# Designing a minibinder for a Bacillus ABC transporter permease

How can a small helical protein grip a surface of loops and strands, where oily side chains lie beside charged ones? That is the problem posed by this site on an ABC transporter permease from Bacillus toyonensis, and our binder has 72 residues to meet it. Every structure and outcome here is a computer prediction, untested by experiment.

Target sequence: MADSTKASGFRALASFIQPVFASFPLKLMFMNVQFDLKKEYELPSTFVPKSGGVYTVSANAAFNPENLTKNSLVILNIHVNDILVATNNELFVSGMGTLIIEVNTIIQLKAKDRVEVFILALDNGRVFPASSSSSFMTSFQAIRSPSPL

Starting binder: MKDIREAAAKLFGFKGPLEEQLEFLREIKNNPLVRRETRRQIRLYLRNKHGMSDEEIEERQDEVFSALDAEQ

Computed backbone of the complex, before any changes:
Amino acid sequence: MADSTKASGFRALASFIQPVFASFPLKLMFMNVQFDLKKEYELPSTFVPKSGGVYTVSANAAFNPENLTKNSLVILNIHVNDILVATNNELFVSGMGTLIIEVNTIIQLKAKDRVEVFILALDNGRVFPASSSSSFMTSFQAIRSPSPL
Amino acid sequence: MKDIREAAAKLFGFKGPLEEQLEFLREIKNNPLVRRETRRQIRLYLRNKHGMSDEEIEERQDEVFSALDAEQ
């Protein structure tokens, strides 16, 4: 019976605009912590689980390239201990509004693993902050699945 | 004291609307954790993309962050 263990989960939002340099990965910062049930999110960027288990990890980022008149490739990555574990890519299409790119994974983590989010864009640009009413823009979250044991 | 925007452009290569630049600079001025991580990532950028020596990087970062701290 898994009844007395405090649940594991966090969600943090980006709170300021972050510049992205062409072809150079940026580790995204999420300073606005909405909740962090086991105090596992280390500001400004890193989820560090206190216990092993299976976690759902997801991130989303709102991105605009500096040049809005051309197409540009954007990649959003999740790293565990500096190793790529999940990726997604999207094309910013000339004339669109802000691109929202998401990446998700279900992954087994060990205690003290370091989980971080990186954005990589072909062109210079910027990542936009989110708020409680626009958390879909740029956020980082994880939740631990119940252990069968 | 140089224009803080000019100094930041040299360090970050940041281009964009003035309001966005000021928001970013305010955050790195006022938040030690953001500042530390930003300095770390800019160091990697300058080293890897521009081939700067550690001494050049430190000098440039100190110039910008000193100017930022002096800004009212």
């Amino acid at each position: 019976m898994a009844d007395s263990t405090k649940a594991s989960g966090f969600r943090a939002l980006a709170s300021f605009i972050q510049p992205v340099f062409a072809s150079f990965p940026l580790k995204l910062m999420f300073m606005n912590v909405q909740f962090d049930l086991k105090k596992e999110y280390e500001l400004p960027s890193t989820f560090v689980p206190k216990s092993g288990g299976v976690y759902t990890v997801s991130a989303n980022a709102a991105f605009n390239p500096e040049n809005l008149t051309k197409n540009s490739l954007v990649i959003l990555n999740i790293h565990v201990n500096d190793i790529l574990v999940a990726t997604n890519n999207e094309l910013f299409v000339s004339g669109m509004g802000t691109l929202i790119i998401e990446v998700n994974t279900i992954i087994q983590l060990k205690a003290k693993d370091r989980v971080e989010v990186f954005i990589l864009a072909l062109d210079n640009g910027r990542v936009f902050p989110a708020s409680s009413s626009s958390s879909f823009m740029t956020s980082f979250q994880a939740i631990r699945s119940p252990s069968p044991l | 004291m140089k224009d803080i925007r000019e100094a930041a452009a040299k360090l970050f290569g940041f281009k964009g609307p003035l309001e966005e630049q000021l928001e970013f600079l305010r955050e790195i001025k006022n938040n030690p954790l953001v500042r530390r991580e930003t300095r770390r990532q800019i160091r990697l950028y300058l080293r890897n993309k521009h081939g700067m020596s550690d001494e050049e990087i430190e000098e440039r970062q100190d110039e910008v962050f000193s100017a930022l701290d002096a800004e009212q």

Each step alters the best design so far and is judged against it. Residues belong to the binder unless marked as the target's.

## Helices 2 and 3

Problem 1. What does p.Pro17Ser/p.Phe24Tyr/p.Glu37Ser/p.Arg40Phe do to these helices?

Solution. It gives a far poorer predicted binder, with no reliable pose. Originally, Phe24 rests on target Phe16 and Pro19, and Glu37 forms a salt bridge with target Lys27. Losing that bridge may outweigh removing Arg40's like charge near the same lysine.

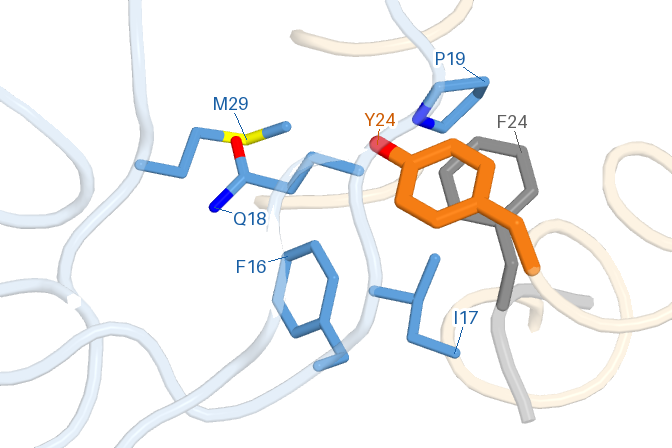
Binder p.Phe24Tyr near target Phe16, Pro19 and Met29, with the old side chain gray, the new orange and the target blue. These views use one predicted model apiece and draw its polar contacts as dashes; the text goes by what most predictions agree on, which may be fewer bonds.

Problem 2. What about p.Phe24Val/p.Asn31Met/p.Glu37Val, spanning both helices and their connecting loop?

Solution. Predicted binding is much weaker, and the model cannot place the binder confidently. Asn31 only grazes the target, so the likelier losses are Phe24's broad ring and Glu37's charge.

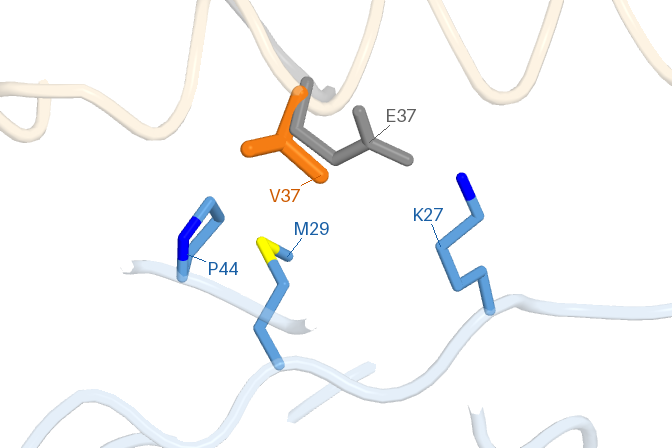
Binder p.Glu37Val beside target Lys27, Met29 and Pro44.

Problem 3. How does p.Pro17Met/p.Val34Ala/p.Leu44Glu fare on the same helices?

Solution. It is predicted to bind more tightly and is carried forward. Where proline only brushes target Arg126, the long, flexible Met17 reaches target Pro19, Glu66, Asn124, Gly125 and Arg126. Ala34 gives up valine's packing, while Glu44 still lies against target Phe24. Methionine plausibly drives the gain, though it is not tested alone.

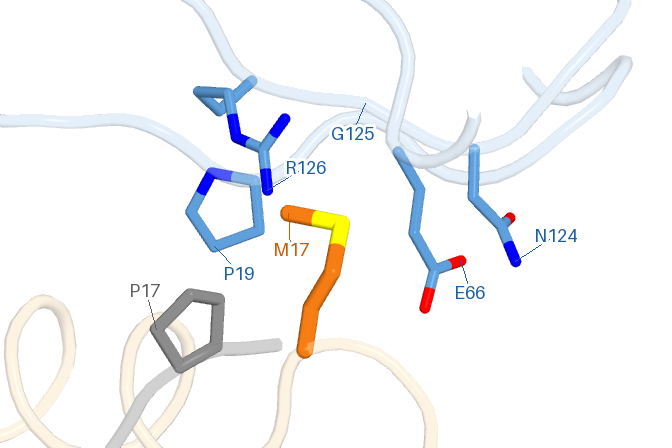
Binder p.Pro17Met among target Pro19, Glu66 and Arg126, with the old binder laid onto the new pose.

## Around target Phe16 and Phe21

Problem 4. What follows from p.Phe12Ile/p.Phe24Tyr, in helices 1 and 2?

Solution. The result is a much poorer predicted binder. Ile12 still meets target Phe21, and Tyr24 keeps target Phe16, Gln18 and Pro19, so the contacts offer no explanation. Burying tyrosine's hydroxyl may be costly.

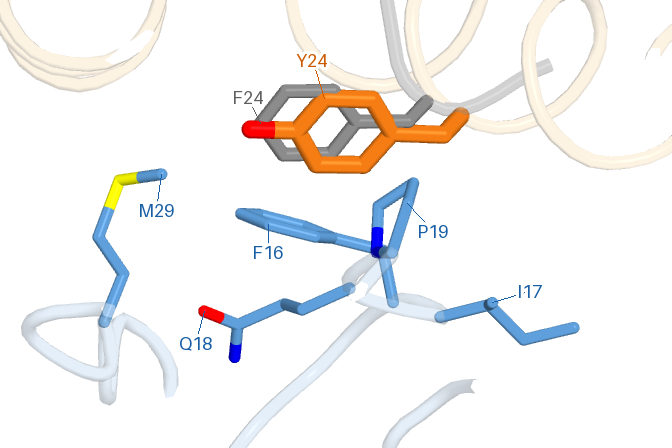
Binder p.Phe24Tyr beside target Phe16, Gln18 and Pro19.

Problem 5. How does helix 2 respond to p.Met17Val/p.Glu27Ile?

Solution. The variant is predicted to bind far more weakly. Ile27 stays against target Phe16, but Val17 keeps none of methionine's steady contacts, presumably because it is too short.

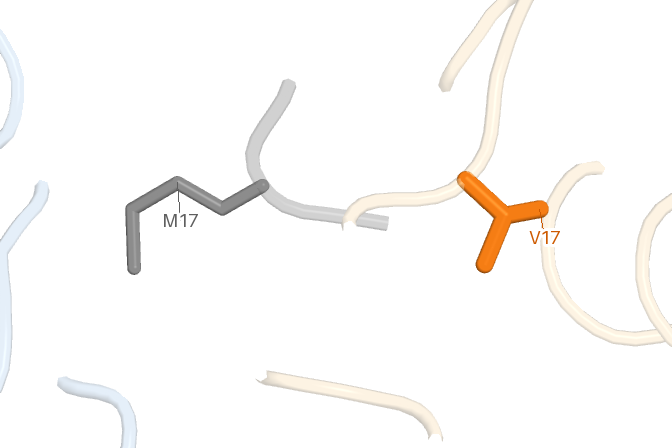
Binder p.Met17Val, with the old binder laid onto the new pose and no target residue near enough to draw.

Problem 6. What of p.Phe14Met/p.Asn31Asp/p.Leu33Glu, in two loops and helix 3?

Solution. Predicted binding weakens sharply, and no dependable pose emerges. Before substitution, Phe14 touches target Phe21 and Asn124, and Leu33 leans on target Leu43. Glutamate is probably an unsuitable neighbour for that leucine.

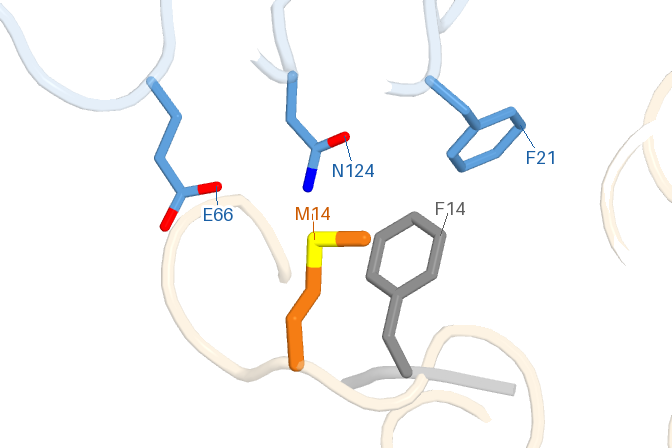
Binder p.Phe14Met near target Phe21, Glu66 and Asn124.

## Helix 3 and its neighbours

Problem 7. What happens with p.Phe12Met/p.Glu27Asp/p.Leu33Val/p.Glu44Asp, spread over three helices?

Solution. This is a poorer predicted binder. Met12 and Asp27 keep their partners, Val33 adds target Pro44, and the shorter Asp44 hardly reaches target Phe24. Such modest shifts identify no single cause.

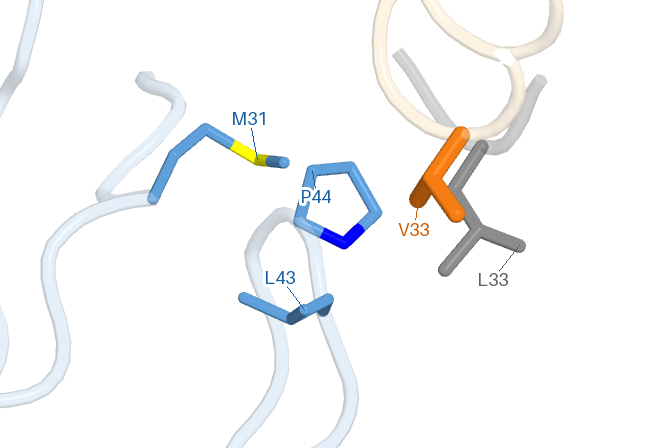
Binder p.Leu33Val beside target Met31, Leu43 and Pro44.

Problem 8. What if three glutamates in helices 2 and 3 change, through p.Glu27Lys/p.Glu37Val/p.Glu44Phe?

Solution. The design is predicted to bind much more weakly, without a trustworthy pose. Valine cannot reproduce Glu37's salt bridge to target Lys27, a plausible cause, although the charge reversal at 27 could contribute.

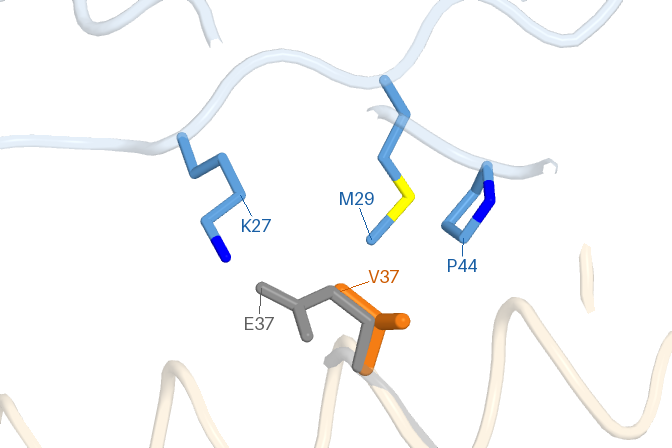
Binder p.Glu37Val near target Lys27, Met29 and Pro44, with the variant laid onto the earlier pose.

Problem 9. What comes of replacing two amides in helices 2 and 3 with p.Gln21Met/p.Asn48Leu?

Solution. Predicted binding is about the same, so neither is kept. Met21 retains target Pro19 and adds target Phe21, while Leu48, like asparagine, only skims target Phe24. The extra hydrophobic contact brings no evident benefit.

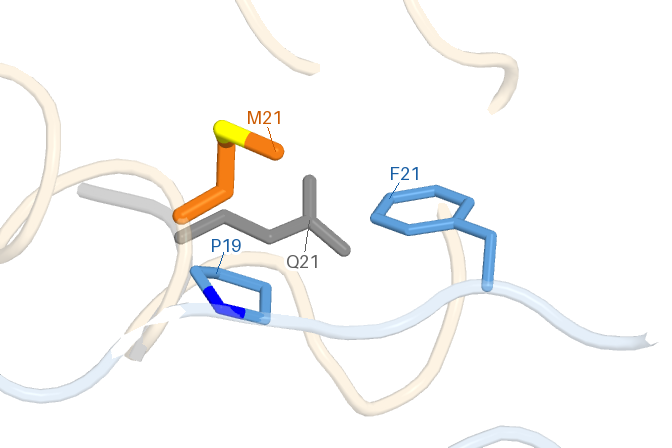
Binder p.Gln21Met beside target Pro19 and Phe21.

Problem 10. And p.Glu44Leu/p.Ser66Gly, in helices 3 and 4?

Solution. Again predicted binding hardly changes, and both are set aside. Leu44 touches target Phe24 more lightly than glutamate does, and position 66 makes no steady contact either way. Both positions seem peripheral.

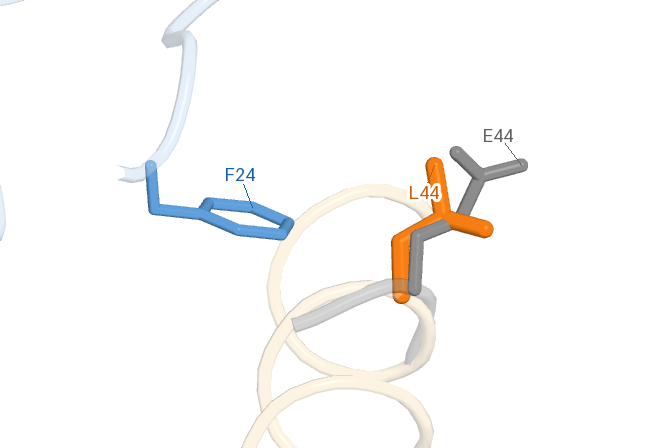
Binder p.Glu44Leu near target Phe24.

## Helix 2 and the patch around target Arg126

Problem 11. What does p.Met17Asp/p.Glu20Asp do at the start of helix 2?

Solution. It makes a better predicted binder, and both aspartates are kept. Asp17 trades methionine's packing for a salt bridge with target Arg126. Asp20 preserves glutamate's bridge to that arginine and also lies against it, while Glu23 and Phe24 gain target Ile17. A short side chain can apparently serve at 17 if its charge finds a partner.

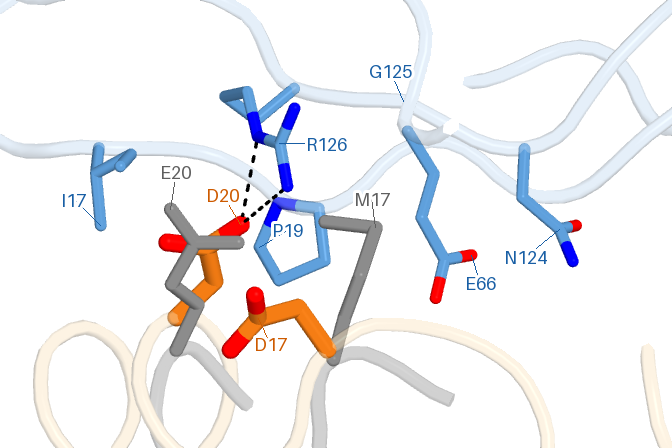
Binder p.Met17Asp/p.Glu20Asp near target Ile17, Pro19 and Arg126.

Problem 12. What about p.Ala9Leu/p.Phe14Thr/p.Asp17Met/p.Glu27Ala, from helix 1 through helix 2?

Solution. This variant is predicted to bind more tightly, and all four substitutions stay. Met17 exchanges aspartate's bridge for packing on target Pro19, Phe21, Glu66 and Asn124. Ala27 still touches target Phe16, perhaps suiting that ring better than a charge does. Positions 9 and 14 lack steady contacts before and after. With four changes together, we cannot rank methionine above aspartate.

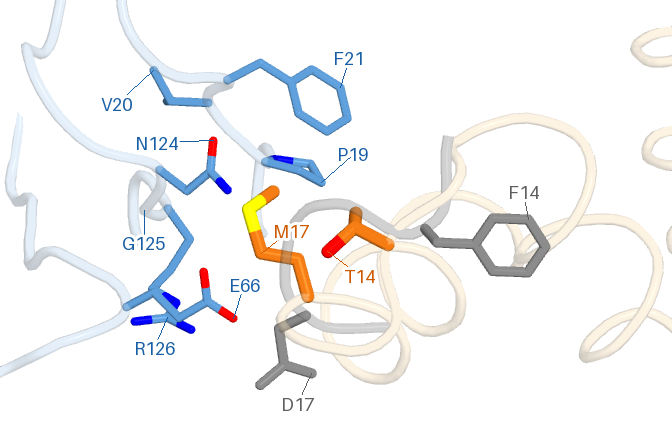
Binder p.Asp17Met/p.Phe14Thr near target Pro19, Phe21, Glu66 and Asn124.

Problem 13. How does p.Phe12Tyr/p.Thr14Phe/p.Ile28Phe/p.Glu44Leu fare, across three helices and a loop?

Solution. It is a far poorer predicted binder. Tyr12 still meets target Phe21, Phe28 still meets target Phe16, and positions 14 and 44 remain marginal. The contacts leave this unexplained; the hydroxyl at 12 or added bulk at 28 may fit badly.

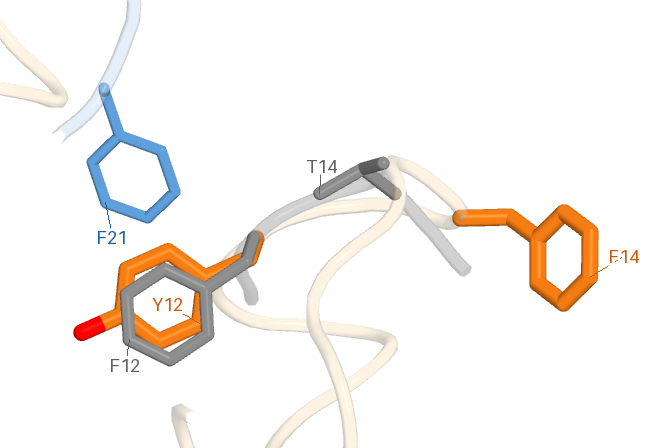
Binder p.Phe12Tyr/p.Thr14Phe near target Phe21.

Problem 14. What is the effect of p.Asp20Asn/p.Ala27Leu, both in helix 2?

Solution. Predicted binding becomes far weaker, and the pose uncertain. Asparagine resembles aspartate in shape but lacks the charge for a salt bridge with target Arg126. Leucine might also crowd target Phe16, where alanine fits.

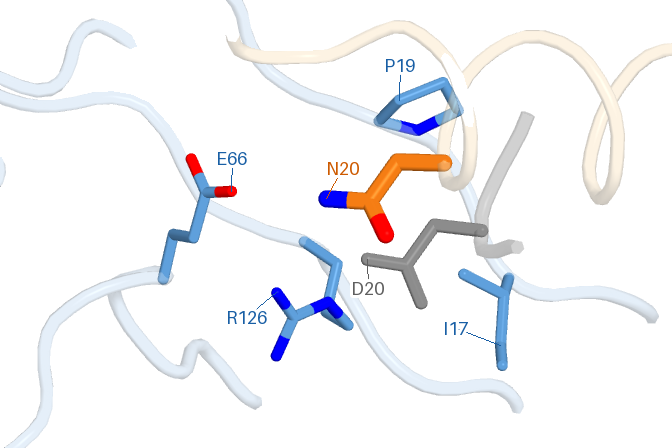
Binder p.Asp20Asn near target Ile17, Pro19 and Arg126.

## Across the central helices

Problem 15. What does p.Glu23Arg/p.Phe24Tyr/p.Glu37Asp/p.Asn48Ser do in helices 2 and 3?

Solution. It is predicted to bind much more weakly. Arg23 and Tyr24 retain their partners, and Ser48 loosens on target Phe24. Asp37 loses the salt bridge to target Lys27 and the packing on target Met29 and Pro44, suggesting that length matters here alongside charge.

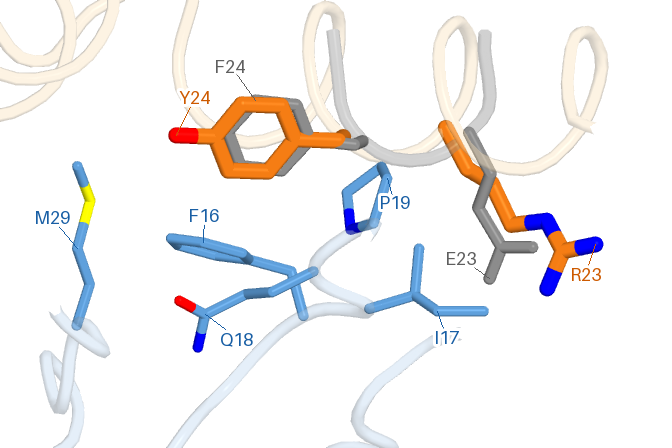
Binder p.Phe24Tyr/p.Glu23Arg near target Phe16, Ile17 and Pro19.

Problem 16. What follows from p.Gln21His/p.Ile42Val, in the same helices?

Solution. The pair yields a better predicted binder and is retained. His21 rests on target Pro19 as glutamine does, and position 42 has no steady contact with either side chain. Asp20 loses its packing on target Arg126 but keeps the bridge. A ring may suit proline well, though the contacts do not account for the gain.

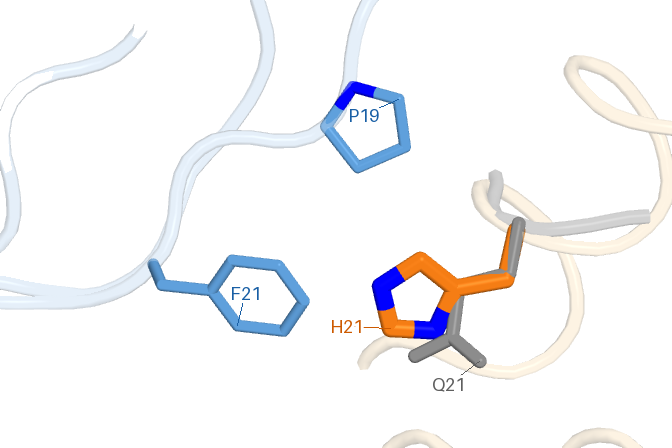
Binder p.Gln21His beside target Pro19 and Phe21.

## What this target wants

Step 16 gives the best design overall, a far better predicted binder than the start, with a confidently modelled interface.

Final binder: MKDIREAALKLFGTKGMLEDHLEFLRAIKNNPLARRETRRQVREYLRNKHGMSDEEIEERQDEVFSALDAEQ

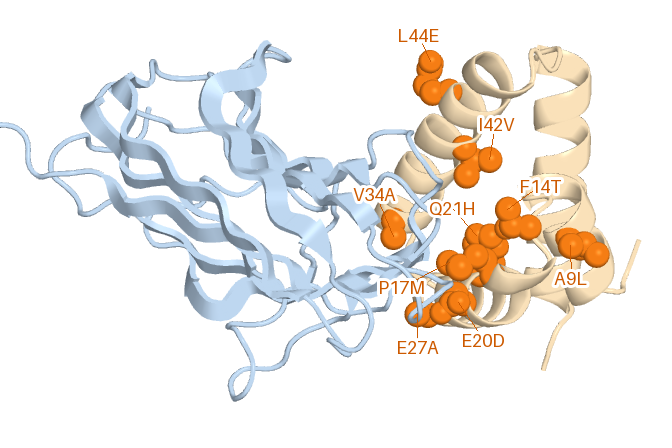
The final complex, target pale blue and binder pale orange, with side chains that differ from the start as orange spheres.

The predictions favor a nonpolar centre flanked by salt bridges, though combined substitutions make each assignment an inference. Phe24 covers target Phe16 through Pro19, with Ala27 and Ile28 also on target Phe16 and His21 on target Pro19. Phe12 and Tyr45 meet target Phe21, Leu33 meets target Leu43, and Gln41 hydrogen-bonds to the backbone of target Lys27.

They favor an acid at 20 for target Arg126 and glutamate's full reach at 37 for target Lys27. Position 17 can use methionine for packing or aspartate for charge pairing.

They disfavor variants that replace Phe12, Phe24 or Glu37, neutralize Asp20, or put valine at 17 or a bulky aliphatic side chain at 27. Extra hydrophobicity at 44 and 48 shows no predicted benefit.